# Mutating a helical minibinder against ribosomal protein bS6

The target, bS6, is a protein of the small subunit of the bacterial ribosome. The site considered here is the face of its beta sheet, where nonpolar and charged side chains mix, together with a neighboring loop and the start of a helix.

Target sequence: MEERLYDLIFICRPATPEEEIKKIITALEHTCAEKGGKIEKVEQWGTRKLAYRVAKHREGMYVYFQIKTTHGELISELERRLRVQDAVIKYLTIRLDEDLKRQQKLTRRRDKRAGRRSRRQAAAGEHAAAAS

The binder had 72 residues in three helices, with helix 2 lying across the sheet.

Starting binder: GEEEREAEERAAFREIADYAMEELGLTPKQVEFYFILGMLREPGDPAENPPEFAERMKAFIKREVERRRAAQ

Computed backbone of the complex, before any changes:
């Protein structure tokens, strides 16, 4: 089974008591331990302002987890636990390794074709108009 | 007004997102993640100077994406 690396952020509403945030962290740590997930990092980033609103707030209290697991269902379970928490106004998970490989492939193709594309652009421009 | 300030902020965020998706190939979810990370690591008030904020955030996201890709 291949272990995968996930980044998970959750945001609590402003002025959430530190004790409540710690309880949420502990619950997620417990869930990881029960389901064979490995926590690589846990960071509390404190209260931060956002440039856009999250659940009608422009600030919140942020917690970051980095998790390794062979089981995607662990991630789904962590998200479910965060979804039912009154204090949590947003959560977000990404899978680092899969996304990076996809982006490398797209970047490589774009860079390589950009060098040759200048010479071929004149011939290909008419195809874009026809395809609309 | 507050309405105009919010519109300018939204325009700056749209510029950042478009750059991240088109130039760096990020998904919308990844854009949101790196954007949150940038707000935490390089603080500043986007309303104060939206064009300068947009340039700082694009530079941060590019650096962070490249750092993570190189670490693989």
């Amino acid at each position: 089974m291949e272990e995968r690396l996930y980044d998970l952020i959750f945001i609590c509403r402003p002025a959430t008591p530190e004790e409540e945030i710690k309880k949420i962290i502990t619950a997620l740590e417990h869930t990881c331990a029960e389901k064979g997930g490995k926590i690589e990092k846990v960071e509390q980033w404190g209260t931060r302002k956002l440039a856009y609103r999250v659940a009608k707030h422009r600030e919140g209290m942020y917690v970051y987890f980095q998790i390794k697991t062979t089981h995607g269902e662990l991630i789904s379970e962590l998200e479910r636990r965060l979804r039912v928490q009154d204090a949590v106004i947003k959560y977000l998970t990404i899978r680092l390794d899969e996304d990076l490989k996809r982006q490398q492939k797209l970047t490589r193709r774009r860079d390589k074709r950009a060098g040759r594309r200048s010479r071929r652009q004149a011939a290909a421009g008419e195809h874009a108009a026809a395809a609309s | 007004g507050e309405e105009e300030r919010e519109a300018e902020e939204r325009a700056a965020f749209r510029e950042i997102a478009d750059y991240a998706m088109e130039e760096l190939g990020l998904t919308p979810k990844q854009v949101e993640f790196y954007f949150i990370l940038g707000m935490l690591r390089e603080p500043g008030d986007p309303a104060e100077n939206p064009p300068e904020f947009a340039e700082r955030m694009k530079a941060f996201i590019k650096r962070e994406v490249e750092r993570r890709r190189a670490a693989q």

All structures and binding effects below are a prediction model's presumably reasonable guesses, not measurements. Each mutant was made from, and compared with, the parent sequence, meaning the best design up to that point.

## E22R and E23H

In binder helix 1, Glu22 made a backbone hydrogen bond to target Arg110, which Glu23 only grazed. Swapping them for arginine and histidine left predicted affinity about the same, and neither was kept. Arg22 retained the bond, plausibly because a backbone interaction depends little on the side chain.

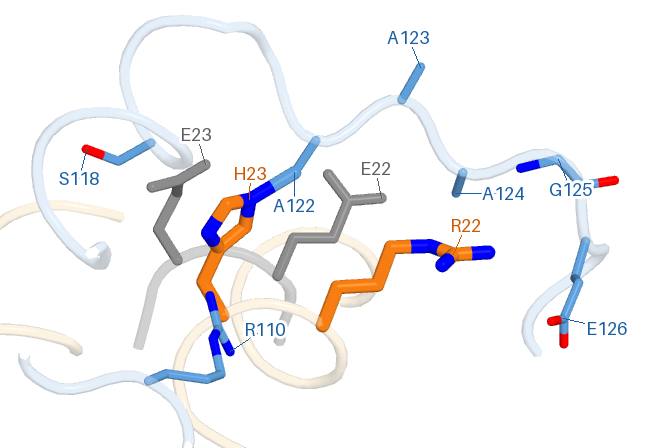
E22R and E23H near target Arg110, with old side chains gray, new ones orange and target residues blue. Throughout, dashed lines are the polar contacts of just the one model drawn; some don't hold up in repeat predictions, and the text doesn't count them.

## N49S

Asn49, in a binder loop, had no stable contact with the target. The serine mutant performed on par in silico, so the parent sequence stayed. Ser49 was equally unengaged, although the binder shifted its position on bS6.

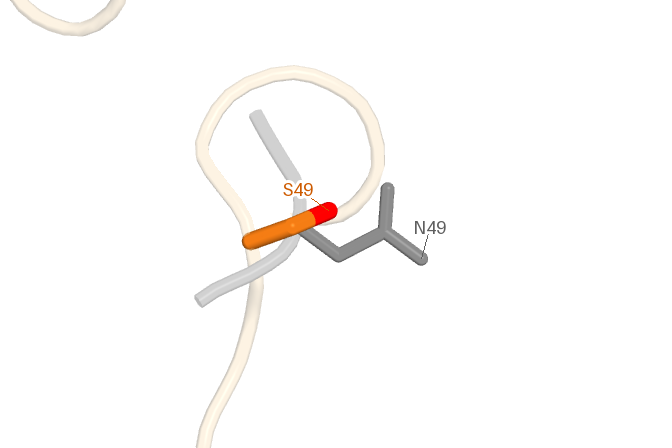
N49S, with the old binder laid onto the new pose and no target residue close enough to draw.

## F13L

Phe13 in binder helix 1 rested against Ala51 and Tyr52 of the target loop. The predicted effect of leucine was neutral, and it was not adopted. Leu13 lost both contacts, suggesting that the ring had offered little net benefit.

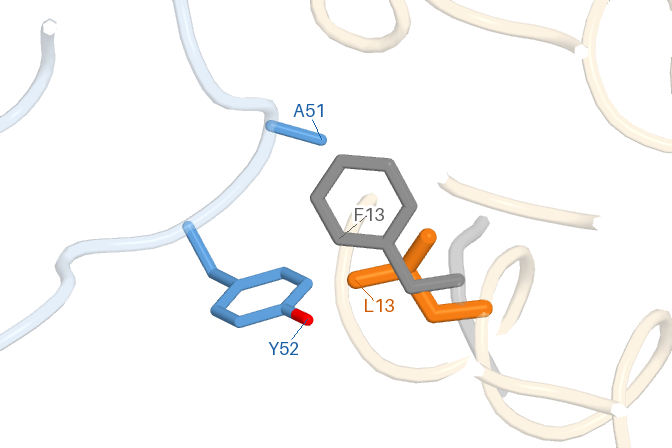
F13L beside target Ala51 and Tyr52.

## G44P

Gly44, in the loop after binder helix 2, made no lasting target contact. With proline there, predicted affinity increased, and the mutant became the parent sequence. Pro44 met target Ala51 in a shifted pose that also brought binder Glu9 against target Tyr52, and binder Gln30 and Tyr34 against target Ile94. Proline restricts the backbone far more than glycine, so it may have steadied the loop.

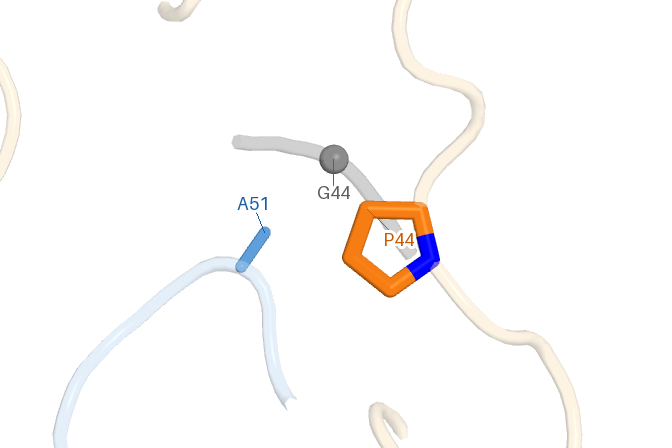
G44P beside target Ala51.

## F13Y and E32G

Binder Phe13 was now out of contact, while Glu32 in helix 2 formed a salt bridge with target Lys90 and leaned on Leu92. The tyrosine and glycine pair underperformed in silico and was dropped. Tyr13 found no partner, and Gly32 hardly reached Leu92. Losing the bridge and putting flexible glycine in a helix are plausible costs, though neither mutation was tested alone.

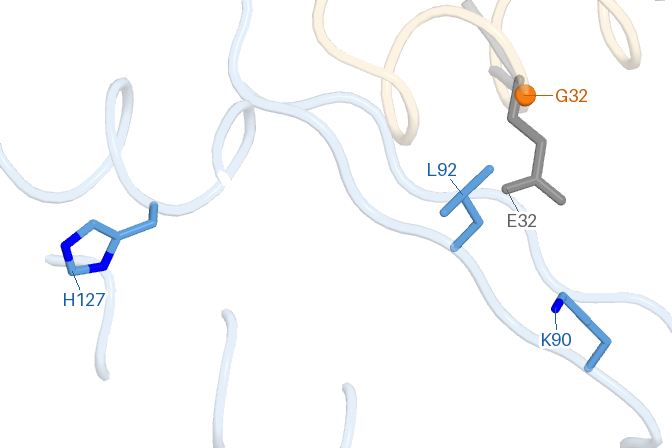
E32G with target Lys90 and Leu92.

## P44D

Aspartate replaced binder Pro44, which lay against target Ala51. Predicted affinity held level, and proline stayed. Asp44 made no steady contact, so touching Ala51 probably did not explain the earlier gain. Simply replacing the very flexible glycine may have mattered more.

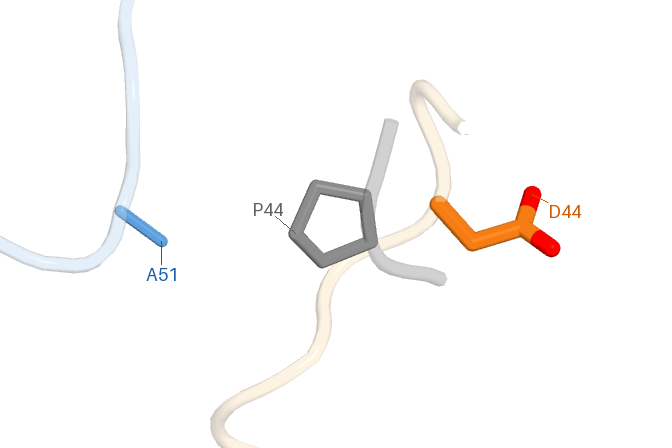
P44D beside target Ala51.

## F13V and N49S

Neither Phe13 nor Asn49 of the binder was engaging the target when valine and serine replaced them. The predicted effect was strongly positive, and both entered the parent sequence. Each new residue just brushed target Tyr52, while binder Ile36 gained contact with target Ile9. These modest changes hardly explain so large a gain. N49S alone had been neutral, which hints at the compact valine, but that test preceded G44P.

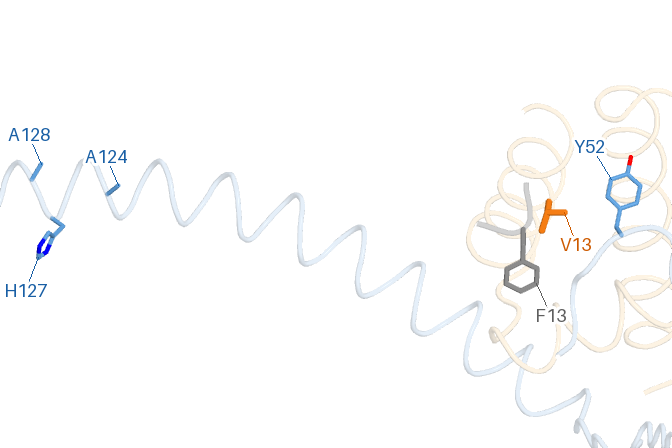
F13V near target Tyr52.

## M39E and L40P

Two nonpolar residues in binder helix 2 were changed together. Met39 touched target Leu50, Tyr52 and Val54, while Leu40 nestled among Trp45, Arg48, Leu50 and Tyr62. Predicted affinity fell sharply, and the mutant was discarded. Glu39 kept Leu50 and made hydrogen bonds to target Arg48 and Ala51, but Pro40 only skimmed Arg48. The new bonds probably could not repay the lost hydrophobic cover, and proline may have distorted the helix.

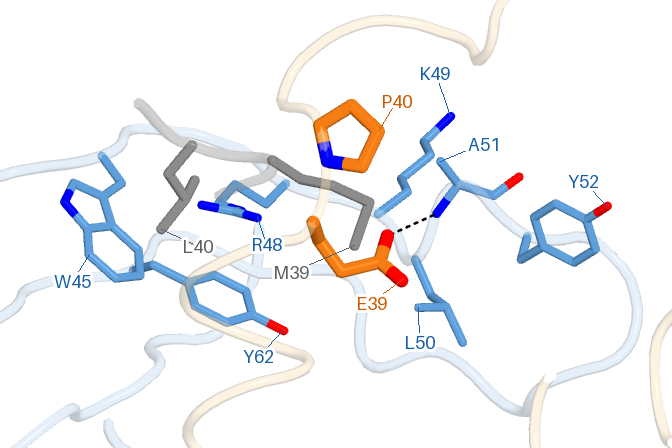
M39E and L40P among target Trp45, Arg48, Leu50, Ala51, Tyr52 and Tyr62.

## R5M and V65S

Arg5 in binder helix 1 lightly touched target Tyr52, and Val65 in helix 3 had no consistent target partner. Methionine and serine made the mutant far inferior by the score, so both were rejected. Neither new residue engaged bS6, but the pose moved, and binder Gln30 lost its hydrogen bond to the backbone of target Arg95. The cause may have been indirect, perhaps looser packing between the binder's helices.

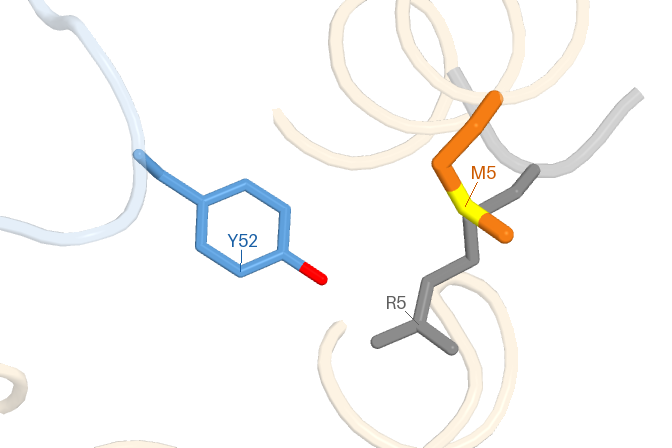
R5M near target Tyr52.

## E9I

Glu9 in binder helix 1 lay alongside target Tyr52. The isoleucine mutant was expected to be a much weaker binder and was set aside. Ile9 still touched the ring, but binder Ile36 and Met39 parted from target Ile9 and Val54, respectively. A branched, nonpolar side chain here may have disturbed the seating of helix 2, though the local contact does not explain the size of the loss.

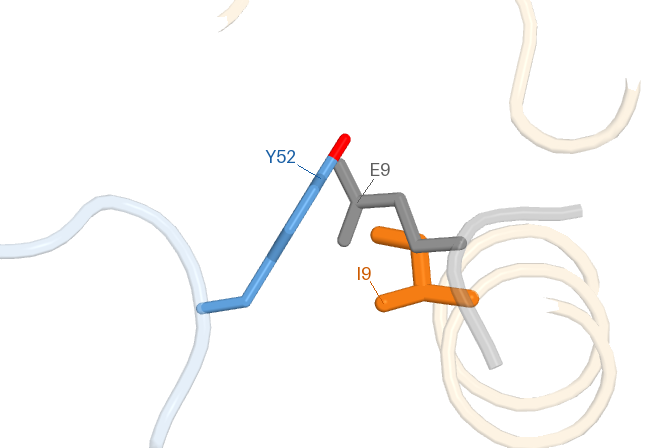
E9I beside target Tyr52.

## L24M and F53L

Leu24 in binder helix 1 grazed target Gln103, and Phe53 in helix 3 pressed against target Tyr52. Methionine and leucine together had a negative predicted effect and were not kept. Leu53 still reached Tyr52 and Met24 made no steady contact, while binder Met39 lost target Leu50 and Val54. Either mutation could have altered the support behind helix 2.

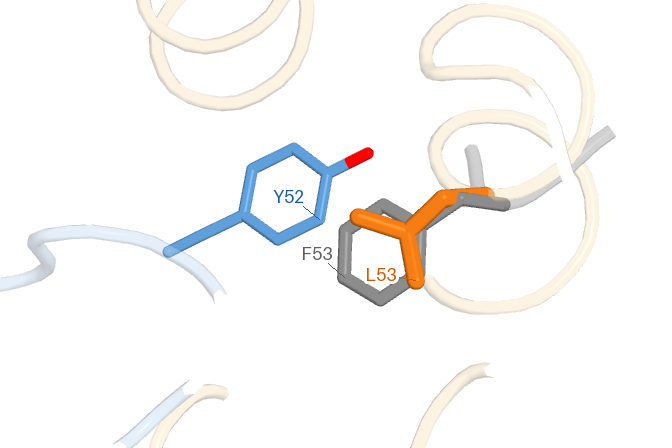
F53L beside target Tyr52.

## L40P and R41K

Binder Leu40 covered the patch around target Trp45 and Tyr62. Its neighbor Arg41 formed a salt bridge with target Glu43, close to the like charge of target Lys41. With proline and lysine, the mutant underperformed badly in silico and was dropped. Both new residues made only glancing contacts, around target Arg48 and Lys49. Two large losses now shared L40P, making it the likely culprit, although it was never isolated.

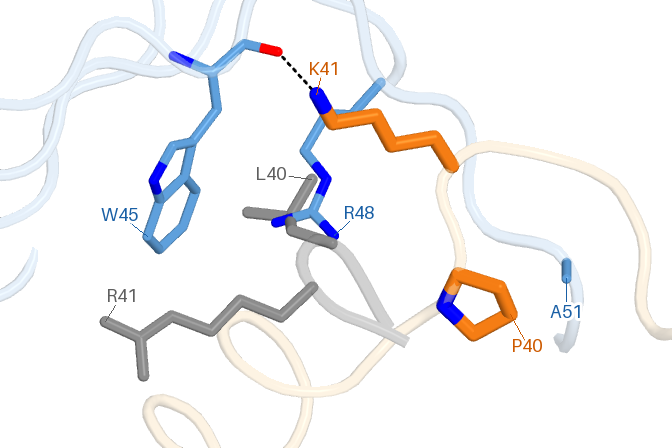
L40P and R41K near target Trp45, Arg48 and Ala51, with the old binder laid onto the new pose.

## F33M

Phe33 in binder helix 2 sat on the target sheet, against Asp7, Ile9, Tyr64 and Ile94. Methionine was about equal by the score, so phenylalanine remained. Met33 gave up Tyr64 but kept the others and added target Leu8 and Leu92. A long, flexible, nonpolar chain could apparently stand in for the ring.

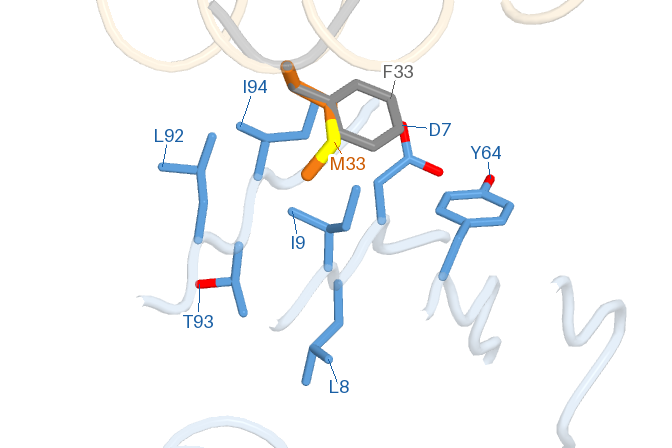
F33M over target Asp7, Leu8, Ile9, Tyr64, Leu92 and Ile94.

## Y34F

Tyr34 in binder helix 2 touched target Ile94, and this mutation removed its hydroxyl. The mutant outperformed the parent sequence in silico and took its place. Phe34 reached target Leu96 as well as Ile94. These aliphatic side chains offer no hydrogen bond to a hydroxyl, which likely favored the plain ring.

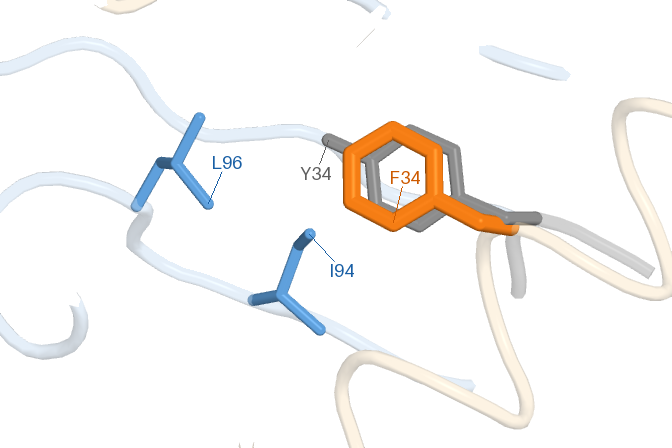
Y34F beside target Ile94 and Leu96.

## V13W

Binder Val13, by now settled against target Tyr52, was enlarged to tryptophan. Predicted affinity decreased, so valine stayed. Trp13 made no stable contact, and binder Ile36, Leu37 and Met39 each lost a target partner. The bulky ring may have fitted poorly and nudged helix 2 out of place.

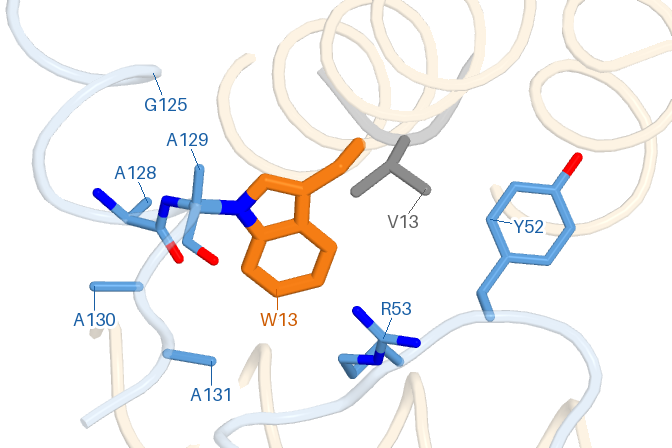
V13W near target Tyr52 and Arg53.

## F33R

Arginine took the place of binder Phe33, over target Asp7, Ile9, Tyr64 and Ile94. The predicted effect was strongly negative, and the mutation was rejected. The binder could not be placed reliably, leaving its contacts unknown. Since methionine was tolerated, the likely problem was burying a charge on a mostly nonpolar patch, even with Asp7 nearby.

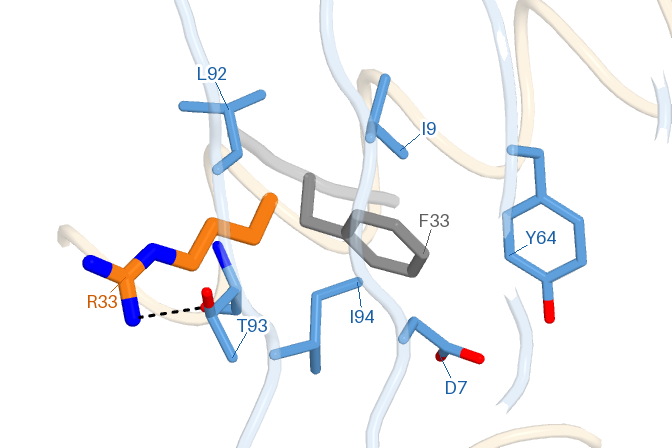
F33R with target Asp7, Ile9, Tyr64 and Ile94.

## F33N and L37G

Binder Phe33 and Leu37, a helical turn apart, both touched target Tyr64. With asparagine and glycine there, the mutant was expected to be a far weaker binder and was discarded. No trustworthy arrangement of the complex emerged. The pair probably stripped too much nonpolar surface from helix 2, though their shares cannot be separated.

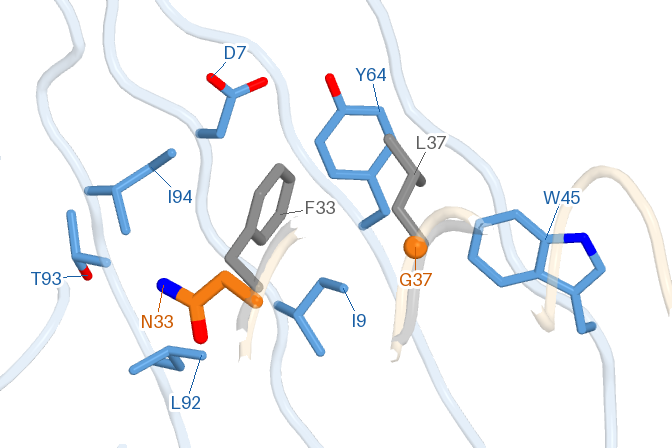
F33N and L37G laid onto the earlier design's pose, near target Ile9, Trp45, Tyr64 and Ile94.

## Q30R

Gln30 in binder helix 2 lay against target Ile94 and Leu96 and hydrogen bonded to the backbone of Arg95. Arginine was inferior by the score and was not adopted. Arg30 kept Ile94 and gained a salt bridge with target Asp99, but lost Leu96 and the backbone bond. The charge pair seemingly offered less than glutamine's fit.

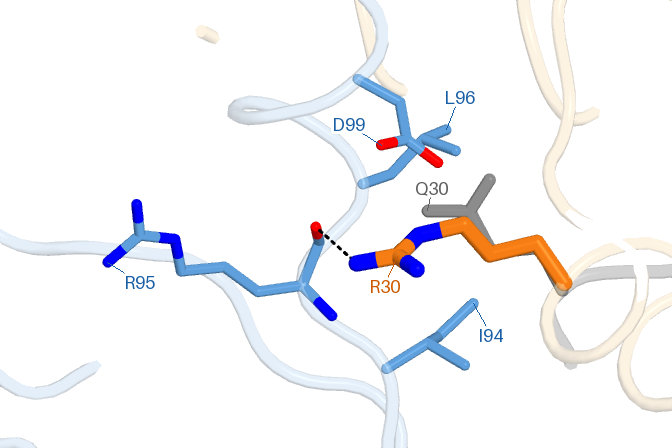
Q30R with target Ile94, Arg95, Leu96 and Asp99.

## What bS6 wants from a binder

The best design carried F13V, Y34F, G44P and N49S. It was expected to be a much stronger binder than the start, and its interface was modelled with confidence.

Final binder: GEEEREAEERAAVREIADYAMEELGLTPKQVEFFFILGMLREPPDPAESPPEFAERMKAFIKREVERRRAAQ

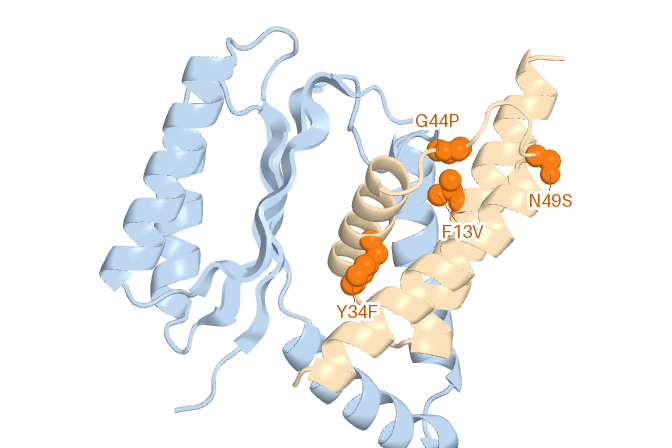
The final complex, with bS6 pale blue, the binder pale orange and side chains that differ from the start as orange spheres.

The predictions favor a nonpolar face on binder helix 2. That means phenylalanine or methionine at position 33 over target Ile9 and Ile94, and phenylalanine at 34 beside target Leu96. Binder Ile36, Leu37, Met39 and Leu40 extend this face toward target Trp45 and Leu50, though none was tested alone. At its edges, the predictions favor binder Gln30 for the backbone of target Arg95 and, less certainly, binder Glu32 opposite target Lys90.

Around target Tyr52, the favored binder has glutamate at 9, a compact valine at 13, and something less flexible than glycine at 44. The predictions argue against arginine at 30 or 33, isoleucine at 9, tryptophan at 13, and probably glycine or proline along the contact face of helix 2.